User: The target is the bacterial protein ElaA: MTLTWTSKKFSDLTLPELYALLQLRTEVFIVEQNCPFQDIDGQDQAAYHLLGYAPQGQLAAYARLFDAGQCYEQVSIGRVVVAPAFRRFGLGRELMRQALAHCEQLFGAQPIKIGAQQYLTEFYQSFGFEQRGEMYLEDDIPHIYMLRP

The starting design is a 93-residue minibinder: NEEKEEEKKEEEKEEKNEENIKLLEEIIDILVTEKDEEKKLKKAKKLLKKLHKKMGKNIIEYILKLLNSPDAEKALKEAKFMLVALLQGFDFN

Where does it sit?

Model: The site spans ElaA's polar Glu32 and Gln33, basic Arg87 and Arg88, and hydrophobic Val80, Val82 and Phe123, along with Tyr119 and Ile141. The binder meets it with helices 1 and 4 and its tail loop. All structures and binding outcomes here are computed predictions, not experimental measurements.

User: What does G89S do in the tail?

Model: This candidate ranks far lower than the start, our initial reference. Gly89 grazes target Gly90, Gly92, Arg93 and Phe123, whereas serine meets target Tyr119 in a different pose. The original arrangement may leave no room for a side chain.

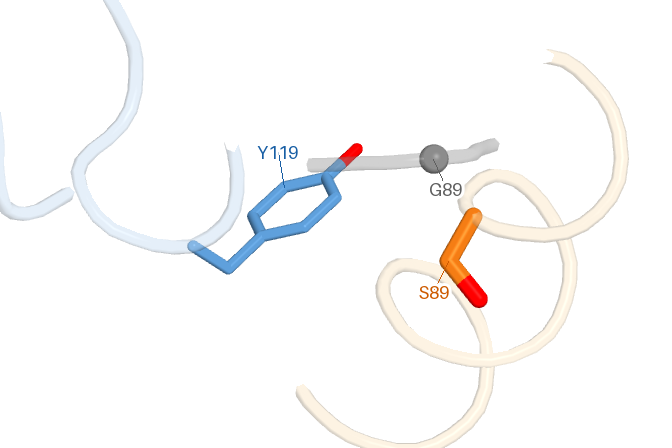
G89S beside target Tyr119, with the old residue gray, the new orange and the target blue. Here and below, any dashes link polar atoms that lie close in one sampled model; a bond that most other predictions lack is treated as absent in the text.

User: And Q88F, in helix 4?

Model: It is a poorer predicted binder. Gln88 hydrogen-bonds to target Arg87 and, backbone to backbone, to Leu91 and Gly92. Phenylalanine trades these bonds for hydrophobic contacts, including target Val80, Leu95 and Phe123, and the pose shifts. The added packing apparently fails to compensate.

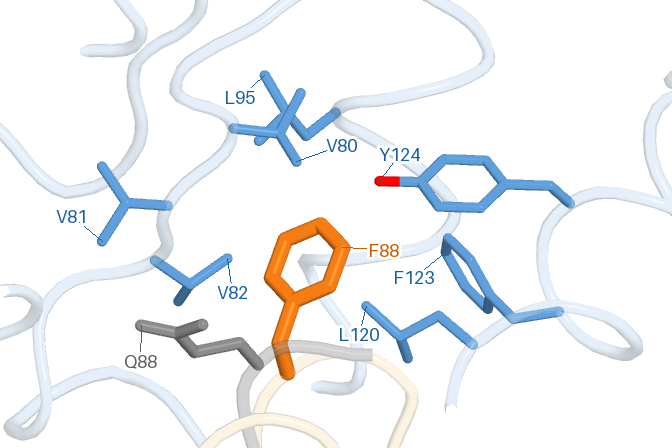
Q88F among target Val80, Val82, Leu95 and Phe123.

User: What about N93K, at the tail's tip?

Model: Predicted binding is about the same, so Asn93 stays. Both residues only brush target Glu122, and lysine forms no salt bridge with it.

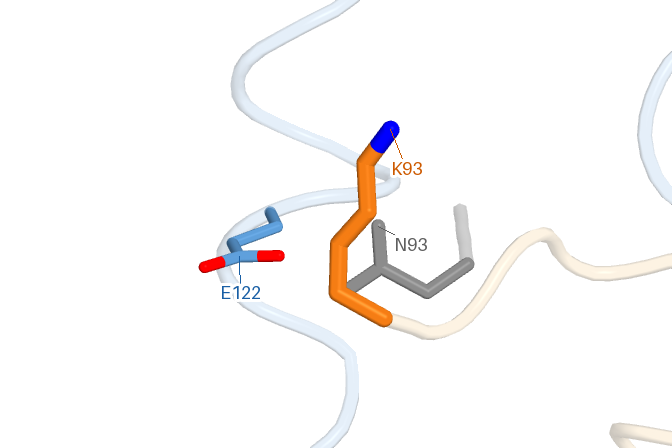
N93K near target Glu122.

User: How does F90I fare in that loop?

Model: It ranks about level, leaving the reference unchanged. Phe90 rests against target Val80, Val82, Gly92 and Phe123; isoleucine, in a shifted pose, contacts Leu120 and Phe123. This patch seems to accept either hydrophobic shape.

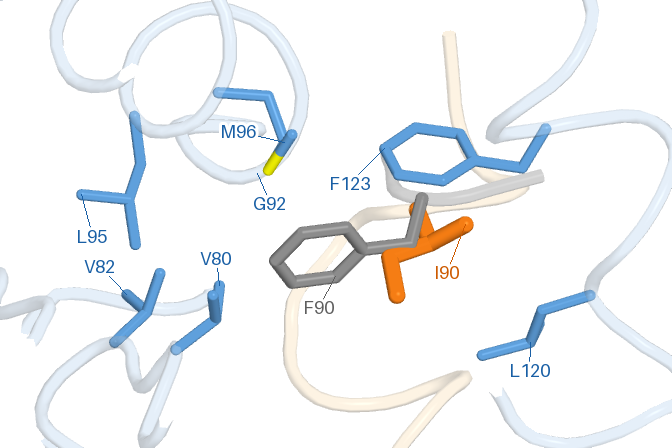
F90I among target Val80, Val82, Leu120 and Phe123.

User: And E25R/F81P?

Model: The candidate ranks far lower, with no reliable placement on the target. In helix 1, Glu25 loses its salt bridge to target Arg88, which arginine could repel. In helix 4, Phe81 normally contacts target Gln33 and Ile141, its backbone hydrogen-bonding to Tyr119; proline could distort that helix. Either mutation may be responsible.

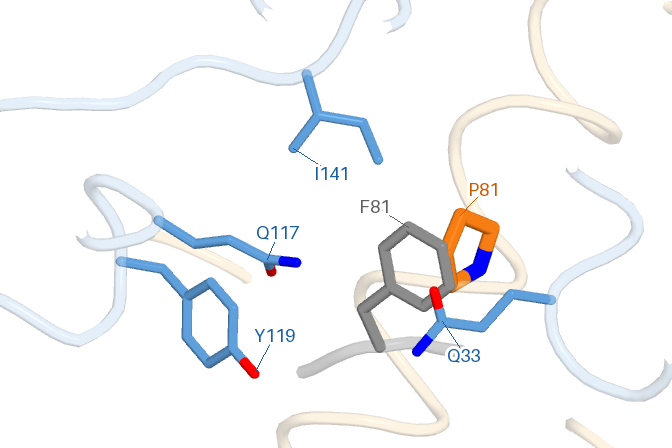
F81P with target Gln33, Tyr119 and Ile141.

User: What happens with V32K, in helix 1?

Model: It is expected to enhance affinity and becomes the reference. Valine has no consistent partner, but the longer lysine reaches target Glu32 and Asn34 and hydrogen-bonds to the backbone of Val31, plausibly anchoring this end of the helix. Elsewhere, binder Glu14 and Asn17 gain contacts with target Phe89 and Arg88, respectively, while binder Glu25 releases Arg88.

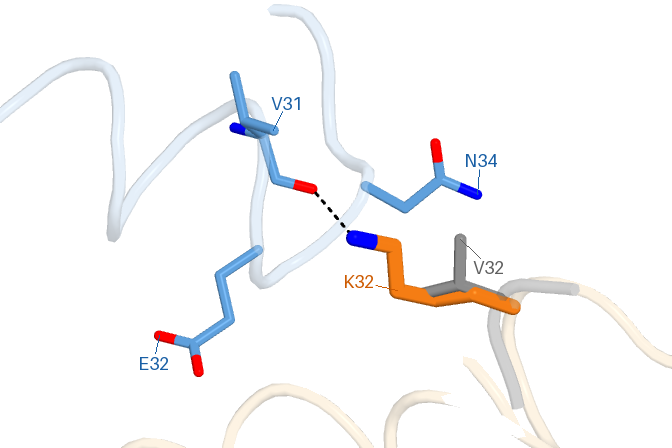
V32K beside target Val31, Glu32 and Asn34.

User: What does K32N do there?

Model: Expected affinity hardly changes, so lysine stays. Asparagine gives up target Val31 and Asn34 but touches and hydrogen-bonds to Glu32. Positive charge appears unnecessary.

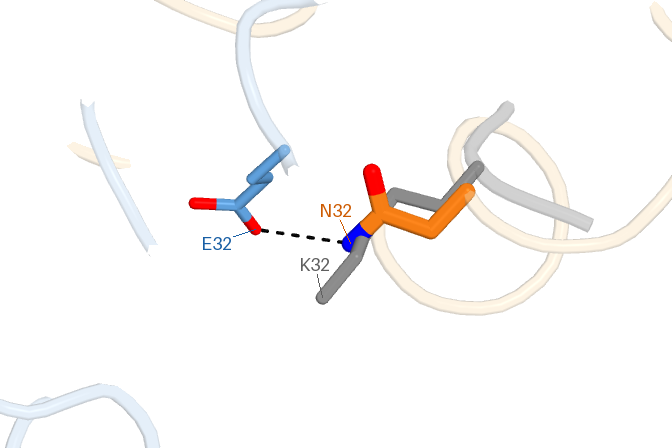
K32N beside target Glu32.

User: And K32Y?

Model: It ranks alongside the reference, which keeps lysine. Tyrosine lacks lysine's hydrogen bond but still lies against target Glu32. Reaching that residue is what lysine, asparagine and tyrosine share, and may be what valine misses.

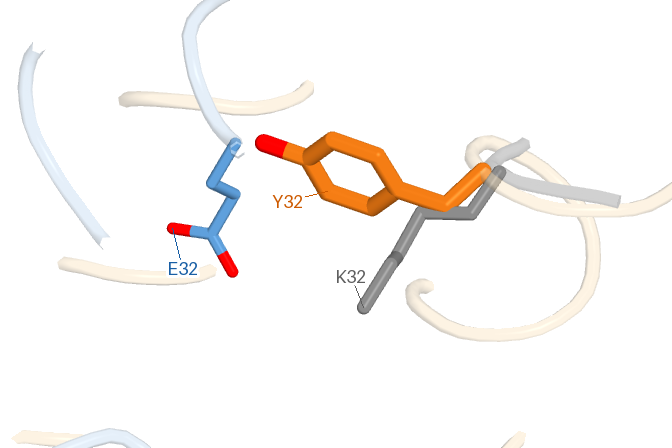
K32Y beside target Glu32.

User: How about E14Q/Q88W?

Model: This is a much poorer predicted binder, and its pose is uncertain. In the reference, helix 1's Glu14 touches target Phe89, while Gln88 sits against target Val81 and Val82, hydrogen-bonding to the latter's backbone. Bulky tryptophan may not fit, consistent with Q88F, though E14Q could contribute.

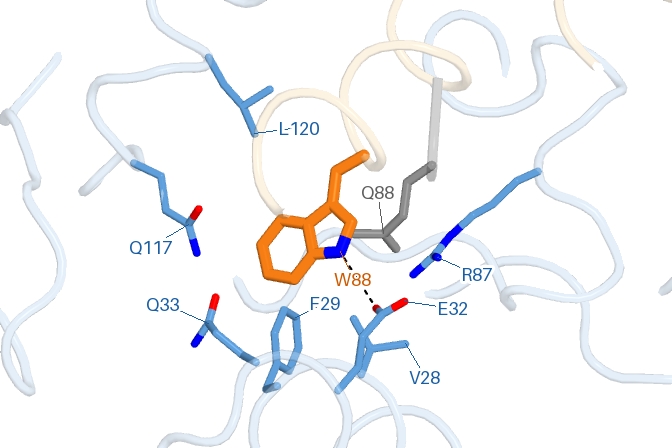
Q88W with target Val28, Glu32, Gln33 and Arg87.

User: What does F90E do?

Model: It is expected to reduce affinity sharply, and no dependable pose emerges. The reference's Phe90 nestles against target Val80, Leu120 and Phe123. Since isoleucine is tolerated, the likely problem is the cost of burying a charge among nonpolar side chains.

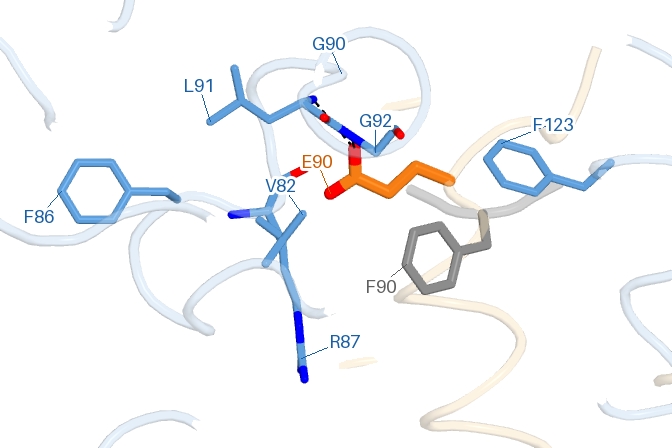
F90E with target Val82, Arg87 and Phe123.

User: And E25D/V84E?

Model: The pair ranks far lower and cannot be placed with confidence. The reference's Glu25 forms a salt bridge with target Arg87, and Val84, in helix 4, contacts target Glu32 and Gln33. Aspartate might fall short of the arginine, and glutamate might be repelled by Glu32; their effects cannot be separated.

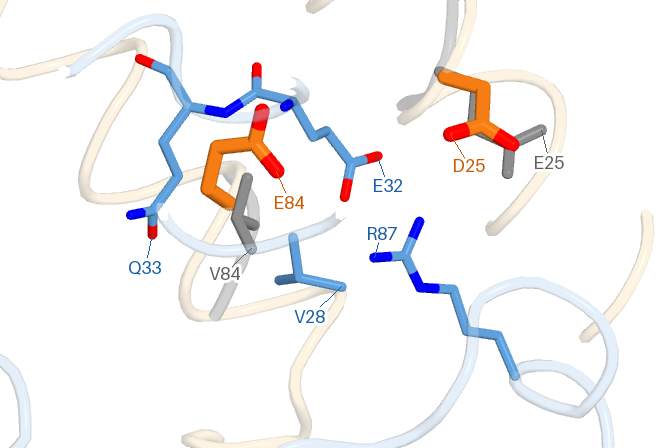
E25D/V84E overlaid on the reference pose, with target Glu32, Gln33 and Arg87.

User: What about I28V/K80I?

Model: This candidate is predicted to bind more tightly and becomes the reference. In helix 1, position 28 only skims target Glu32 with either residue. In helix 4, Lys80 scarcely reaches target Gln33 and Asn34, whereas isoleucine settles against Gln33. Binder Lys32 also gains a hydrogen bond to the backbone of target Glu32. The new packing may help, but neither mutation is tested alone.

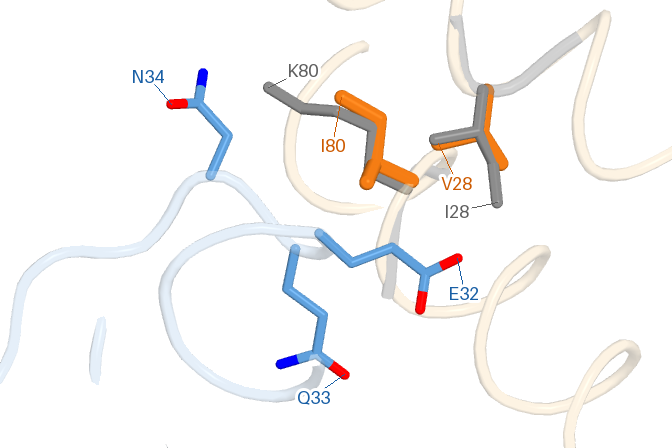
I28V/K80I beside target Glu32, Gln33 and Asn34.

User: How does I21D/L87W compare?

Model: It is expected to be a much weaker binder. Ile21, in helix 1, lies against target Arg87 and Arg88; aspartate keeps only Arg88, adding a hydrogen bond to its backbone. Leu87, in helix 4, contacts target Arg87, and tryptophan adds Glu32. Meanwhile, binder Glu25 and Asp91 lose their salt bridges to target Arg87 and Arg93. Moderately sized hydrophobic residues may better suit the arginines' hydrocarbon stems.

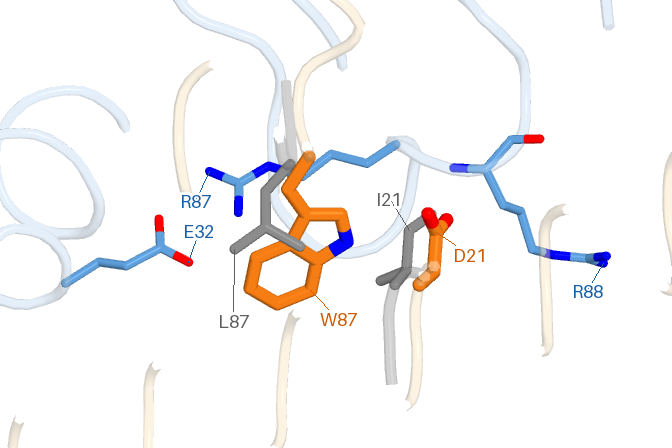
I21D/L87W with target Glu32, Arg87 and Arg88.

User: And F81K/V84T, both in helix 4?

Model: Together they rank far lower. Lys81 retains phenylalanine's contacts with target Cys35, Tyr119 and Ile141 but exchanges Gln33 for Gln117. Thr84 keeps target Gln33 and loses Glu32, and binder Lys77 loses its hydrogen bond to the backbone of target Asp139. This helix face probably prefers nonpolar side chains, though each mutation's share is unknown.

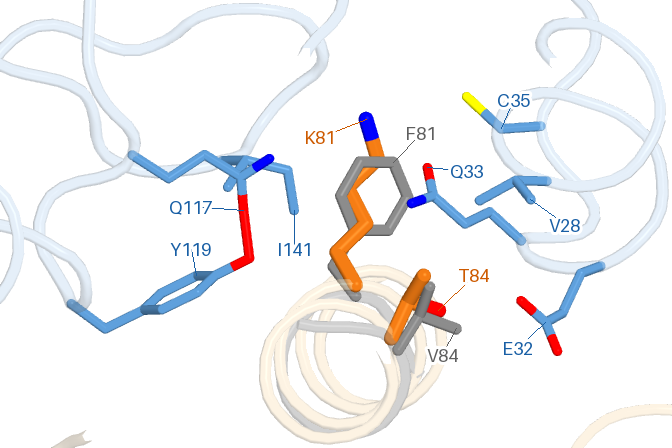
F81K/V84T with target Glu32, Gln33, Cys35, Gln117 and Ile141.

User: What does D91K/N93D do in the tail?

Model: The candidate is predicted to bind far more weakly. Asp91 pairs with target Arg93, whereas lysine merely grazes Phe123. Position 93 has no lasting contact before or after. The lost salt bridge is a plausible cause, although N93D cannot be excluded.

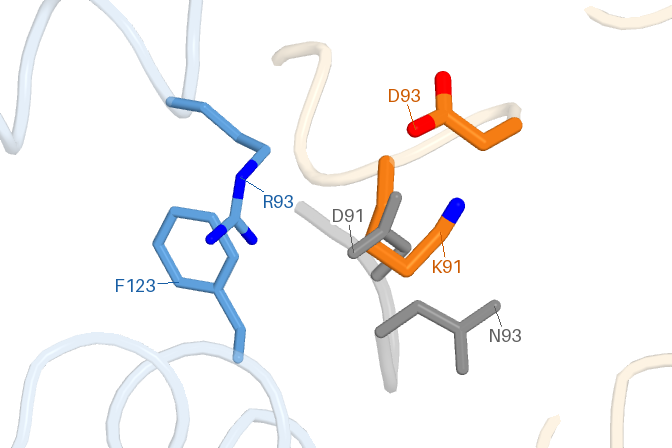
D91K/N93D near target Arg93 and Phe123.

User: Which candidate ranks highest overall?

Model: The one carrying I28V/V32K/K80I, a far better predicted binder than the start, with a confidently modelled interface: NEEKEEEKKEEEKEEKNEENIKLLEEIVDILKTEKDEEKKLKKAKKLLKKLHKKMGKNIIEYILKLLNSPDAEKALKEAIFMLVALLQGFDFN

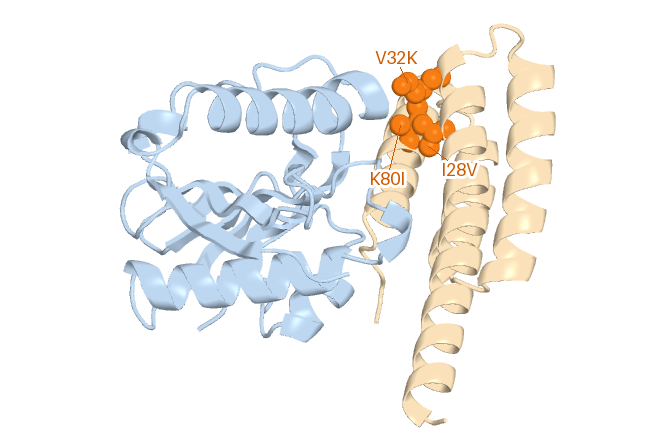
The final complex, with the target pale blue, the binder pale orange and side chains differing from the start as orange spheres.

User: What does this target want from a binder?

Model: On helix 1, the predictions favor a residue at position 32 that reaches target Glu32; lysine, asparagine and tyrosine all serve. On helix 4, they favor hydrogen-bonding glutamine at 88 beside target Val82. In the tail, they favor glycine at 89 and a hydrophobic residue at 90 against target Leu120 and Phe123.

Paired mutations suggest, less firmly, nonpolar binder residues at 80, 81 and 84 around target Gln33, aliphatic ones at 21 and 87 against target Arg87, and acidic ones at 25 and 91 for target Arg87 and Arg93.

The predictions argue against aromatic bulk at binder position 88, serine at 89 and a negative charge at 90, and probably against proline or charged residues at the hydrophobic center of helix 4's binding face.